Designing a Minibinder for a Nitrospira MpsC Domain Protein

A binder for this site had to cover a stretch of leucine, valine, methionine and phenylalanine side chains, mostly on helices, while accommodating the charged residues around them. Burying oily surface favors association, but burying a charge without a partner is costly. The target was the Na+-translocating membrane potential-generating system MpsC domain-containing protein from Nitrospira, and the binder was a helical protein of 94 residues. All structures and binding effects described here were inferred by computation, and none was observed in an experiment.

Target sequence: MAQARNKADIEYAVMLAILNFHTEFMKSNYAHVRVQMSPDEIDVTLTRQGSVPAEMRLARSEEGCALLRQVHEAMFVSCEDILRERIEPVVERKVREMVTTLDPLSGQSRIAIRF

Starting binder: DEEEIEEDVEELVKFIADFMSSNPTEKVIKEFSKFLDIAVETPDDFAEIALAALPRILKERGLPAFEEIIEEAQAKYERLRRRNRRRRRRRRRR

Predicted complex (target, then binder):
């Protein structure tokens, strides 16, 4: 079984899918996308490019952070099926669950893709 | 203070409107209708500002696909304003 090439190739293809998904649908700029694959999970870390002053100021309160996380989740869930349809052929597995989180202060977002 | 919060929430609402303009699907409408319901159920100053701004900004951008969500948001905003008069949270910011 050729797994070494397939793992690196799969991670790269997933990275591209995540990149295109965020550009096309989430309308988010990002500076760095890291993909880390394990047997039953793909962990994606995204770091936004630069700081957005309004978001940074909103993130200074619990209410602002809650609002930002709620918006992030609503956006992701509304487009989630698109991402699923792009990930499943690449990994050749069904995606059981995708969970996203946002840290408003750092601008870092994470996606856990579970099989 | 209040002006800064209003401006920051409005910038977020503009970002939401841009997202919705680029993705005018039934799924987007459904998920953001749920978001509006949550904002009414857990009212705070941020939610009130967002509920006031979203329908206005969507109208300014000419998004007829969202007419129903705009009308619903406006009705929810009026209910929230009535509740906030009784709570008087805006007066306590001094």
């Amino acid at each position: 079984m050729a797994q070494a090439r397939n793992k690196a190739d799969i991670e790269y293809a997933v990275m591209l899918a995540i990149l295109n998904f965020h550009t096309e649908f989430m309308k988010s700029n990002y500076a760095h996308v890291r993909v880390q694959m394990s047997p039953d999970e793909i962990d994606v870390t995204l770091t936004r490019q630069g700081s957005v002053p309004a978001e940074m100021r909103l993130a200074r309160s619990e209410e602002g952070c809650a609002l930002l996380r709620q918006v992030h989740e609503a956006m992701f869930v509304s487009c989630e099926d698109i991402l699923r349809e792009r990930i499943e052929p690449v990994v050749e597995r069904k995606v059981r669950e995708m969970v996203t989180t946002l840290d408003p202060l750092s601008g870092q977002s994470r996606i856990a893709i579970r099989f | 203070d209040e002006e800064e919060i209003e401006e920051d929430v409005e910038e977020l609402v503009k970002f939401i409107a841009d997202f919705m303009s680029s993705n005018p699907t039934e799924k987007v409408i459904k998920e953001f209708s749920k978001f509006l319901d949550i904002a009414v159920e857990t009212p705070d100053d941020f939610a009130e500002i967002a509920l006031a701004a979203l329908p206005r900004i969507l109208k300014e951008r000419g998004l007829p696909a969202f007419e129903e969500i705009i009308e619903e948001a406006q009705a929810k905003y009026e209910r929230l304003r009535r509740r906030n008069r009784r709570r008087r949270r805006r007066r306590r910011r001094r």

Each mutant was built from the best design so far, called the current lead, and compared with it. Swaps always refer to binder residues.

The first mutant combined L12A and E31A. L12, in the binder's first helix, lay against target L58, L67, L68 and V71, while E31, in its second helix, rested on target V77 and S78. The mutant was expected to be a much weaker binder. It had no reliable placement on the target, and with two side chains shortened, neither could be blamed alone.

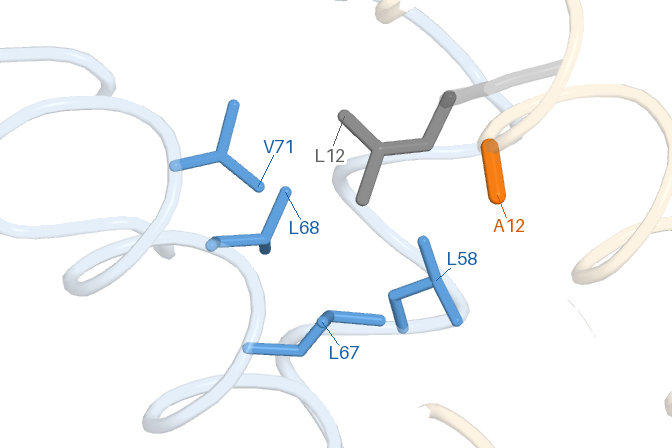
L12A near target L58, L67, L68 and V71, with the mutant laid onto the earlier pose; the old side chain is gray, the new one orange and target residues blue. In every panel, a dashed line is a polar contact in that particular model; the discussion ignores those that don't recur across predictions.

The second mutant carried L12A by itself, trimming the same leucine from that hydrophobic cluster. It was predicted to be strongly deleterious, and again no convincing complex formed. Alanine suits a helix, so the likely cost was in packing: a methyl group cannot fill the space of a leucine.

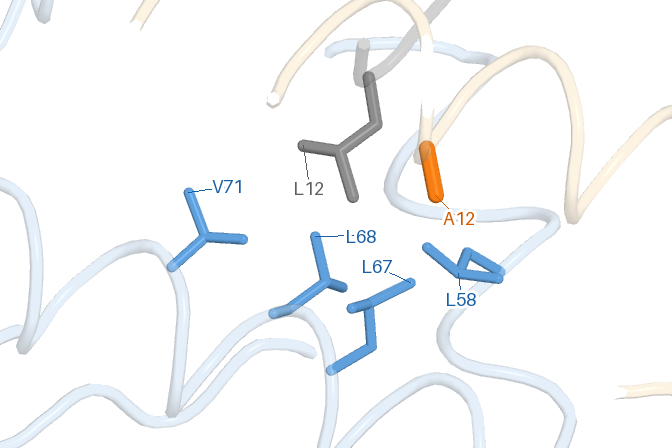
L12A with target L58, L67, L68 and V71.

Next, E31T replaced the glutamate beside target V77 and S78. This mutant was far less likely to bind, by the model, and its position was uncertain. Glutamate can lay its methylene groups on a surface while keeping its charge in water. Threonine, shorter and less comfortable in a helix, probably could not reach as well.

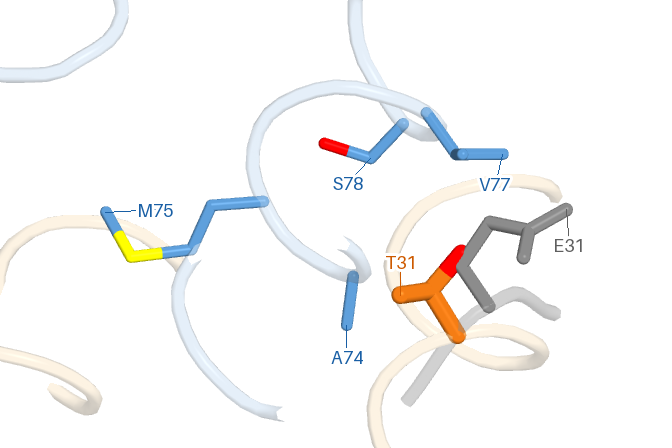
E31T with target A74, M75, V77 and S78.

N23S altered the loop between the binder's first two helices, where the asparagine touched target F25. The swap was predicted to be highly deleterious. No dependable pose remained to explain why, although asparagine often shapes turns by hydrogen bonding to the backbone.

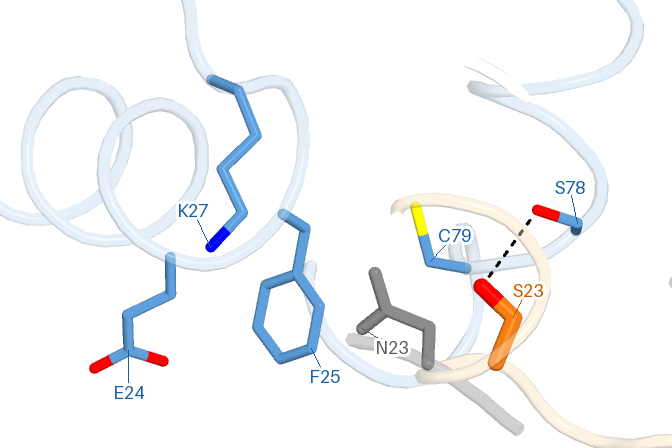
N23S with target E24, F25, K27, S78 and C79.

Another mutant paired E11N with K27I. In the first helix, E11 met target A54. In the second, binder K27 lay on target S78, hydrogen bonded to the backbone of V77 and formed a salt bridge with D81. A much weaker binder was expected, and the model could not place it securely. Isoleucine can make neither of lysine's polar bonds, but the swap at position 11 may also have contributed.

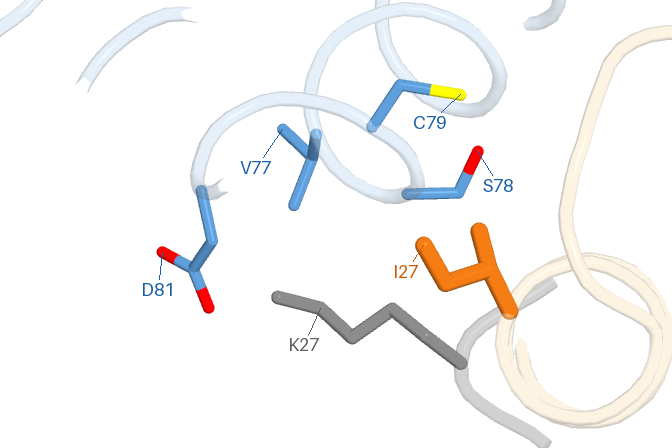
K27I laid onto the earlier pose, with target V77, S78, C79 and D81.

S22K lengthened a serine at the end of the first helix that only grazed target K27. The swap was predicted to be beneficial, and this mutant became the current lead. The new lysine made no persistent contact with the target, so the contacts did not explain the gain.

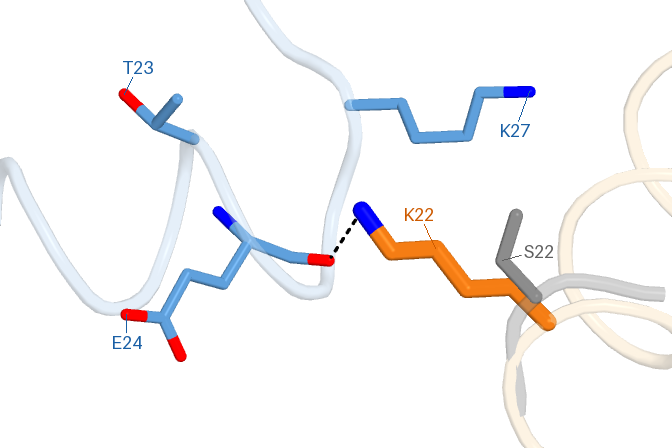
S22K with target T23, E24 and K27.

E31T was then tried in the new lead, again removing the glutamate that rested on target V77 and S78. The mutant was expected to be a far weaker binder and had no trustworthy pose. The same result in two backgrounds strengthened the inference that threonine fitted poorly here.

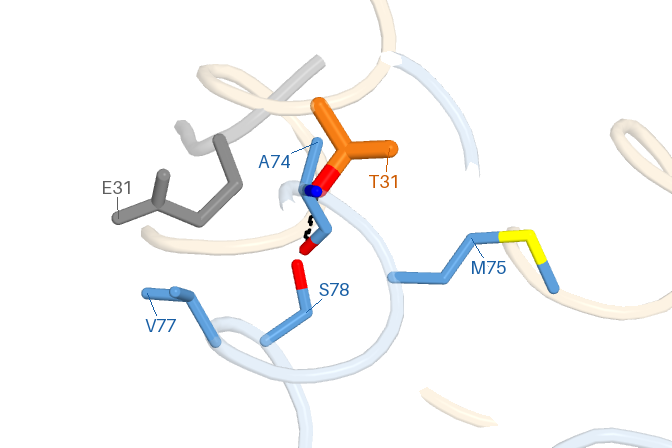
E31T with target A74, M75, V77 and S78.

E11D shortened a glutamate that, in the current lead, just brushed target A54. By the model, this mutant was much less likely to bind. The aspartate still brushed A54, but a distant contact between binder D44 and target E63 disappeared. Aspartate keeps the charge yet favors helices less than glutamate does, so it may have disturbed the first helix and the way the binder sat.

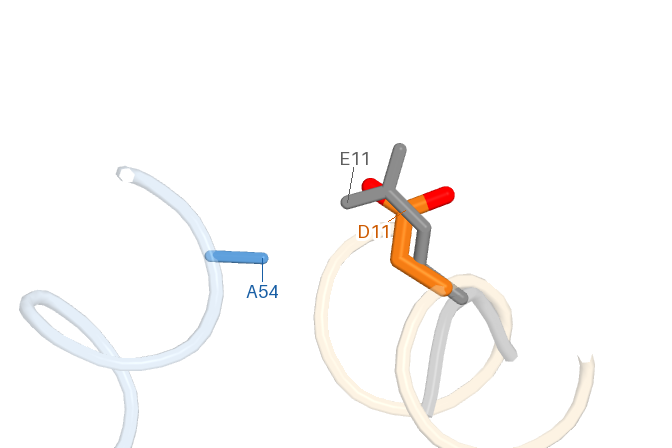
E11D with target A54.

D18Y and N23I came together. D18, in the first helix, had no lasting target contact, and N23 now touched target F25 only lightly. The pair was predicted to be strongly deleterious, leaving no well-defined complex. Added hydrophobic bulk evidently brought no net benefit, though the two effects could not be separated.

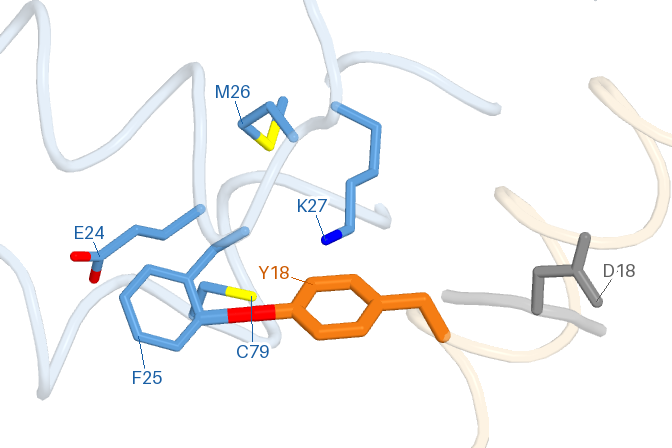
D18Y with target E24, F25, M26, K27 and C79.

The following mutant contained I16T and F46I. I16, in the first helix, contacted target V71, and F46, in the third, covered target L58, E63 and G64. It was expected to be a much weaker binder, with no settled orientation. Threonine put a hydroxyl at an oily contact, while isoleucine lacked the flat ring that can lie close against a glycine. Either change could have loosened the fit.

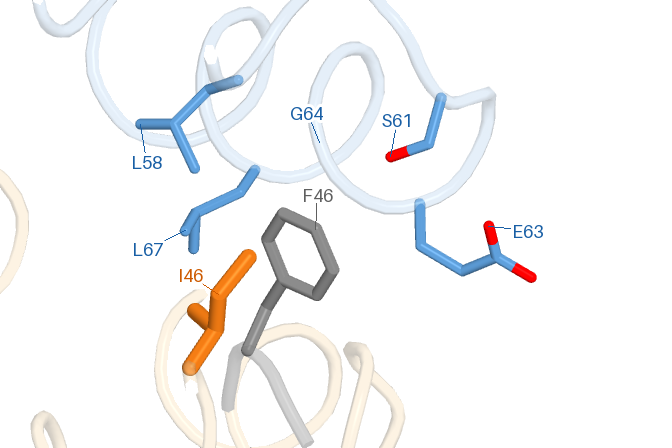
F46I with target L58, S61, E63, G64 and L67.

F35H and F46Y exchanged two phenylalanines for other aromatic residues. F35, in the second helix, lay against target L67, Q70 and V71, and F46 against target L58, E63 and G64. The model made binding far less likely and gave no reliable pose. Both replacements were more polar, and one or both may have been costly to bury.

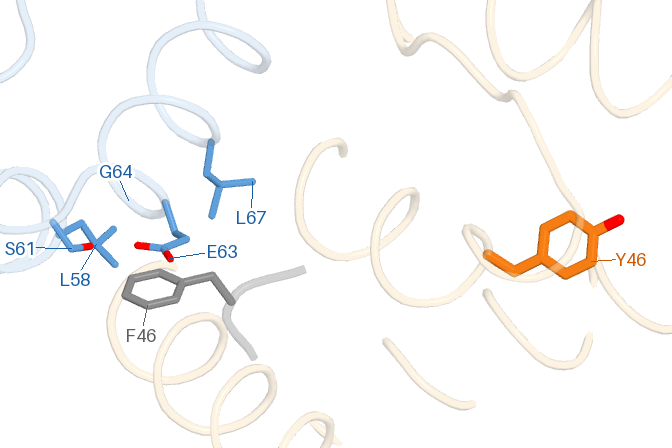
F46Y laid onto the earlier pose, with target L58, S61, E63, G64 and L67.

F15L was then combined with N23I. F15, in the first helix, touched target K27 and M75, while N23 skimmed target F25. The combination was predicted to be highly deleterious, and the binding mode became uncertain. Since N23I had appeared in an earlier poor mutant, this result said little about leucine at position 15.

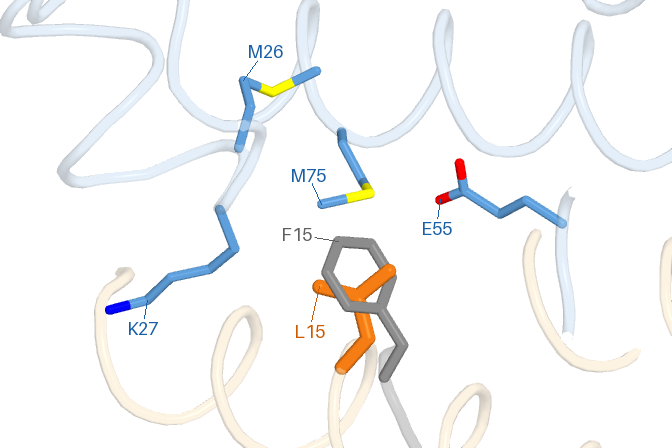
F15L with target M26, K27, E55 and M75.

F15R and P64T changed the same phenylalanine, beside target K27 and M75, and a loop proline with no regular target contact. This mutant was expected to be a stronger binder and became the current lead, carrying both swaps along with S22K. R15 kept the contact with target M75 and added a hydrogen bond to target S28 and a salt bridge with target E55. T64 made no steady contact. Arginine plausibly suited this border because its hydrocarbon stem could lie on methionine while its charged tip reached polar partners, although neither swap was tested alone.

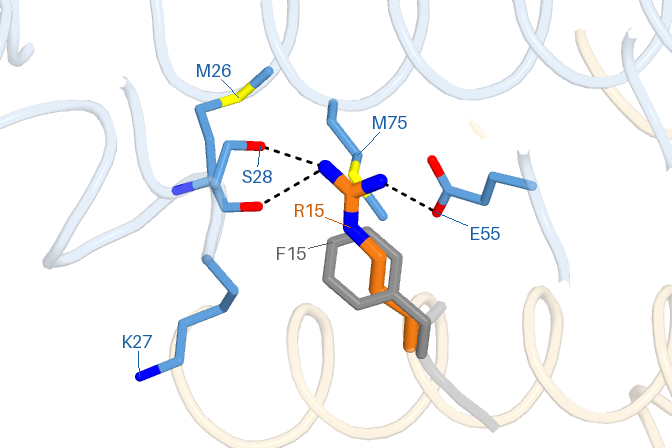
F15R with target M26, K27, S28, E55 and M75.

The next mutant joined F19L to D44N. F19, in the first helix, nestled against target F25, M75 and C79, and loop residue D44 touched target E63. It was much less likely to bind, by the model, and could not be positioned with confidence. Leucine may have underfilled the aromatic and sulfur-rich patch, but the lost charge at position 44 could also have mattered.

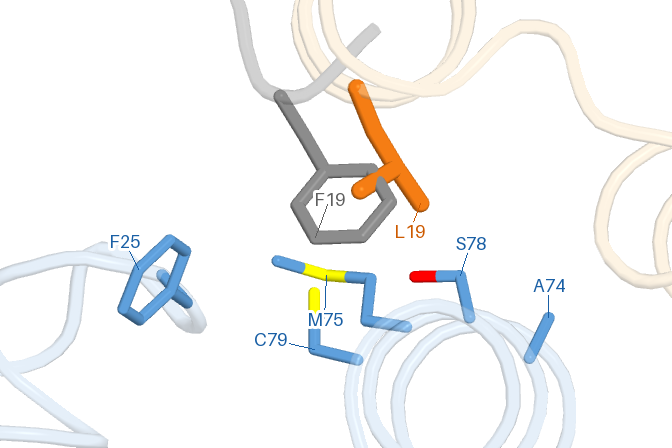
F19L with target F25, A74, M75, S78 and C79.

N23L, on its own, replaced the loop asparagine at the fringe of target F25 and C79. It was predicted to be strongly deleterious and yielded no credible pose. Both a smaller polar residue and a hydrophobic one had now fared badly as single swaps, suggesting that asparagine mattered more for the loop's shape than for its slight target contact.

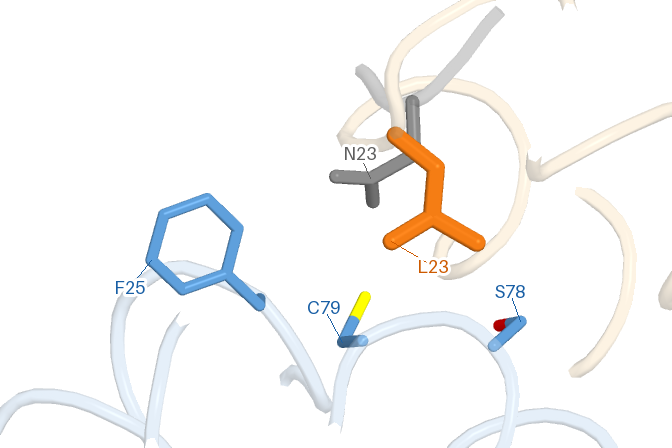
N23L laid onto the earlier pose, with target F25, S78 and C79.

F19L was also paired with D45R. This removed the ring from target F25, M75 and C79 and reversed a charge in the third helix that had no consistent target contact. A far weaker binder was expected, again without a clear placement. The swap shared by both F19L mutants was the simplest explanation, though it was never isolated.

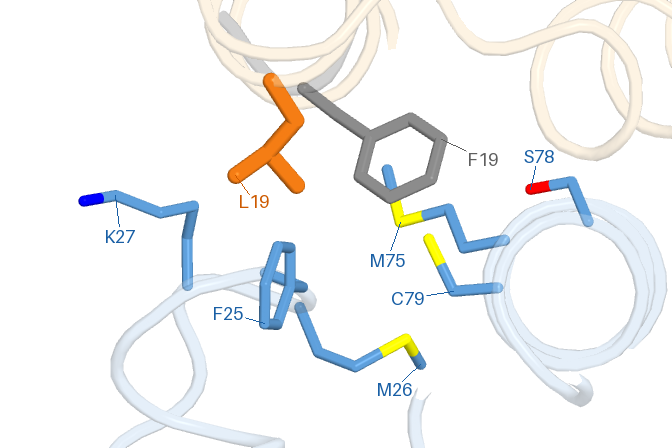
F19L laid onto the earlier pose, with target F25, M26, K27, M75, S78 and C79.

The best design overall carried F15R, S22K and P64T. It was expected to be a much stronger binder than the starting design, and its interface was modelled with confidence. Binder K22 sat near the like charge of target K27 in this model, so its predicted benefit remained unexplained.

Final binder: DEEEIEEDVEELVKRIADFMSKNPTEKVIKEFSKFLDIAVETPDDFAEIALAALPRILKERGLTAFEEIIEEAQAKYERLRRRNRRRRRRRRRR

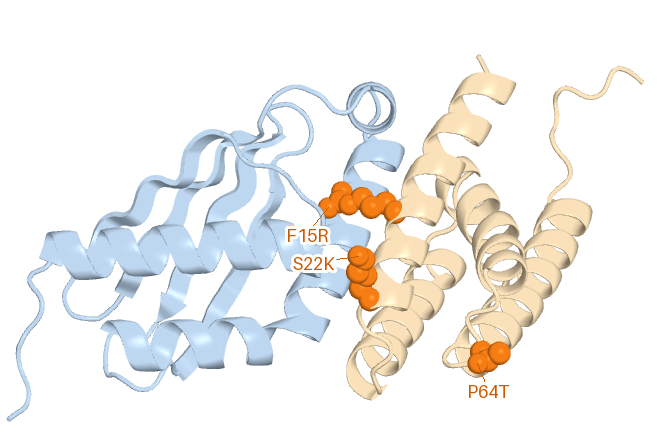
The final complex, with the target pale blue, the binder pale orange and side chains that differ from the start shown as orange spheres.

For this target, the predictions favored a hydrophobic center built from full-sized side chains. Binder L12 against target L58, L67, L68 and V71 had the most direct support. Around it, binder I16, F19, F32, F35 and F46 covered the surface running from target L58 and G64 through V71 and M75 to F25 and C79, though none of these was changed alone.

At the rim, the predictions favored polar side chains that reached partners: binder R15 toward target S28 and E55, binder K27 toward target D81, and the untested E4 and D8 toward target R57. They also favored keeping glutamate at binder positions 11 and 31 and asparagine at 23, and retaining K22. The changes to avoid, by the model, were shrinking the central residues or making them more polar, shortening those glutamates, and replacing the loop asparagine, even where the original contact looked slight.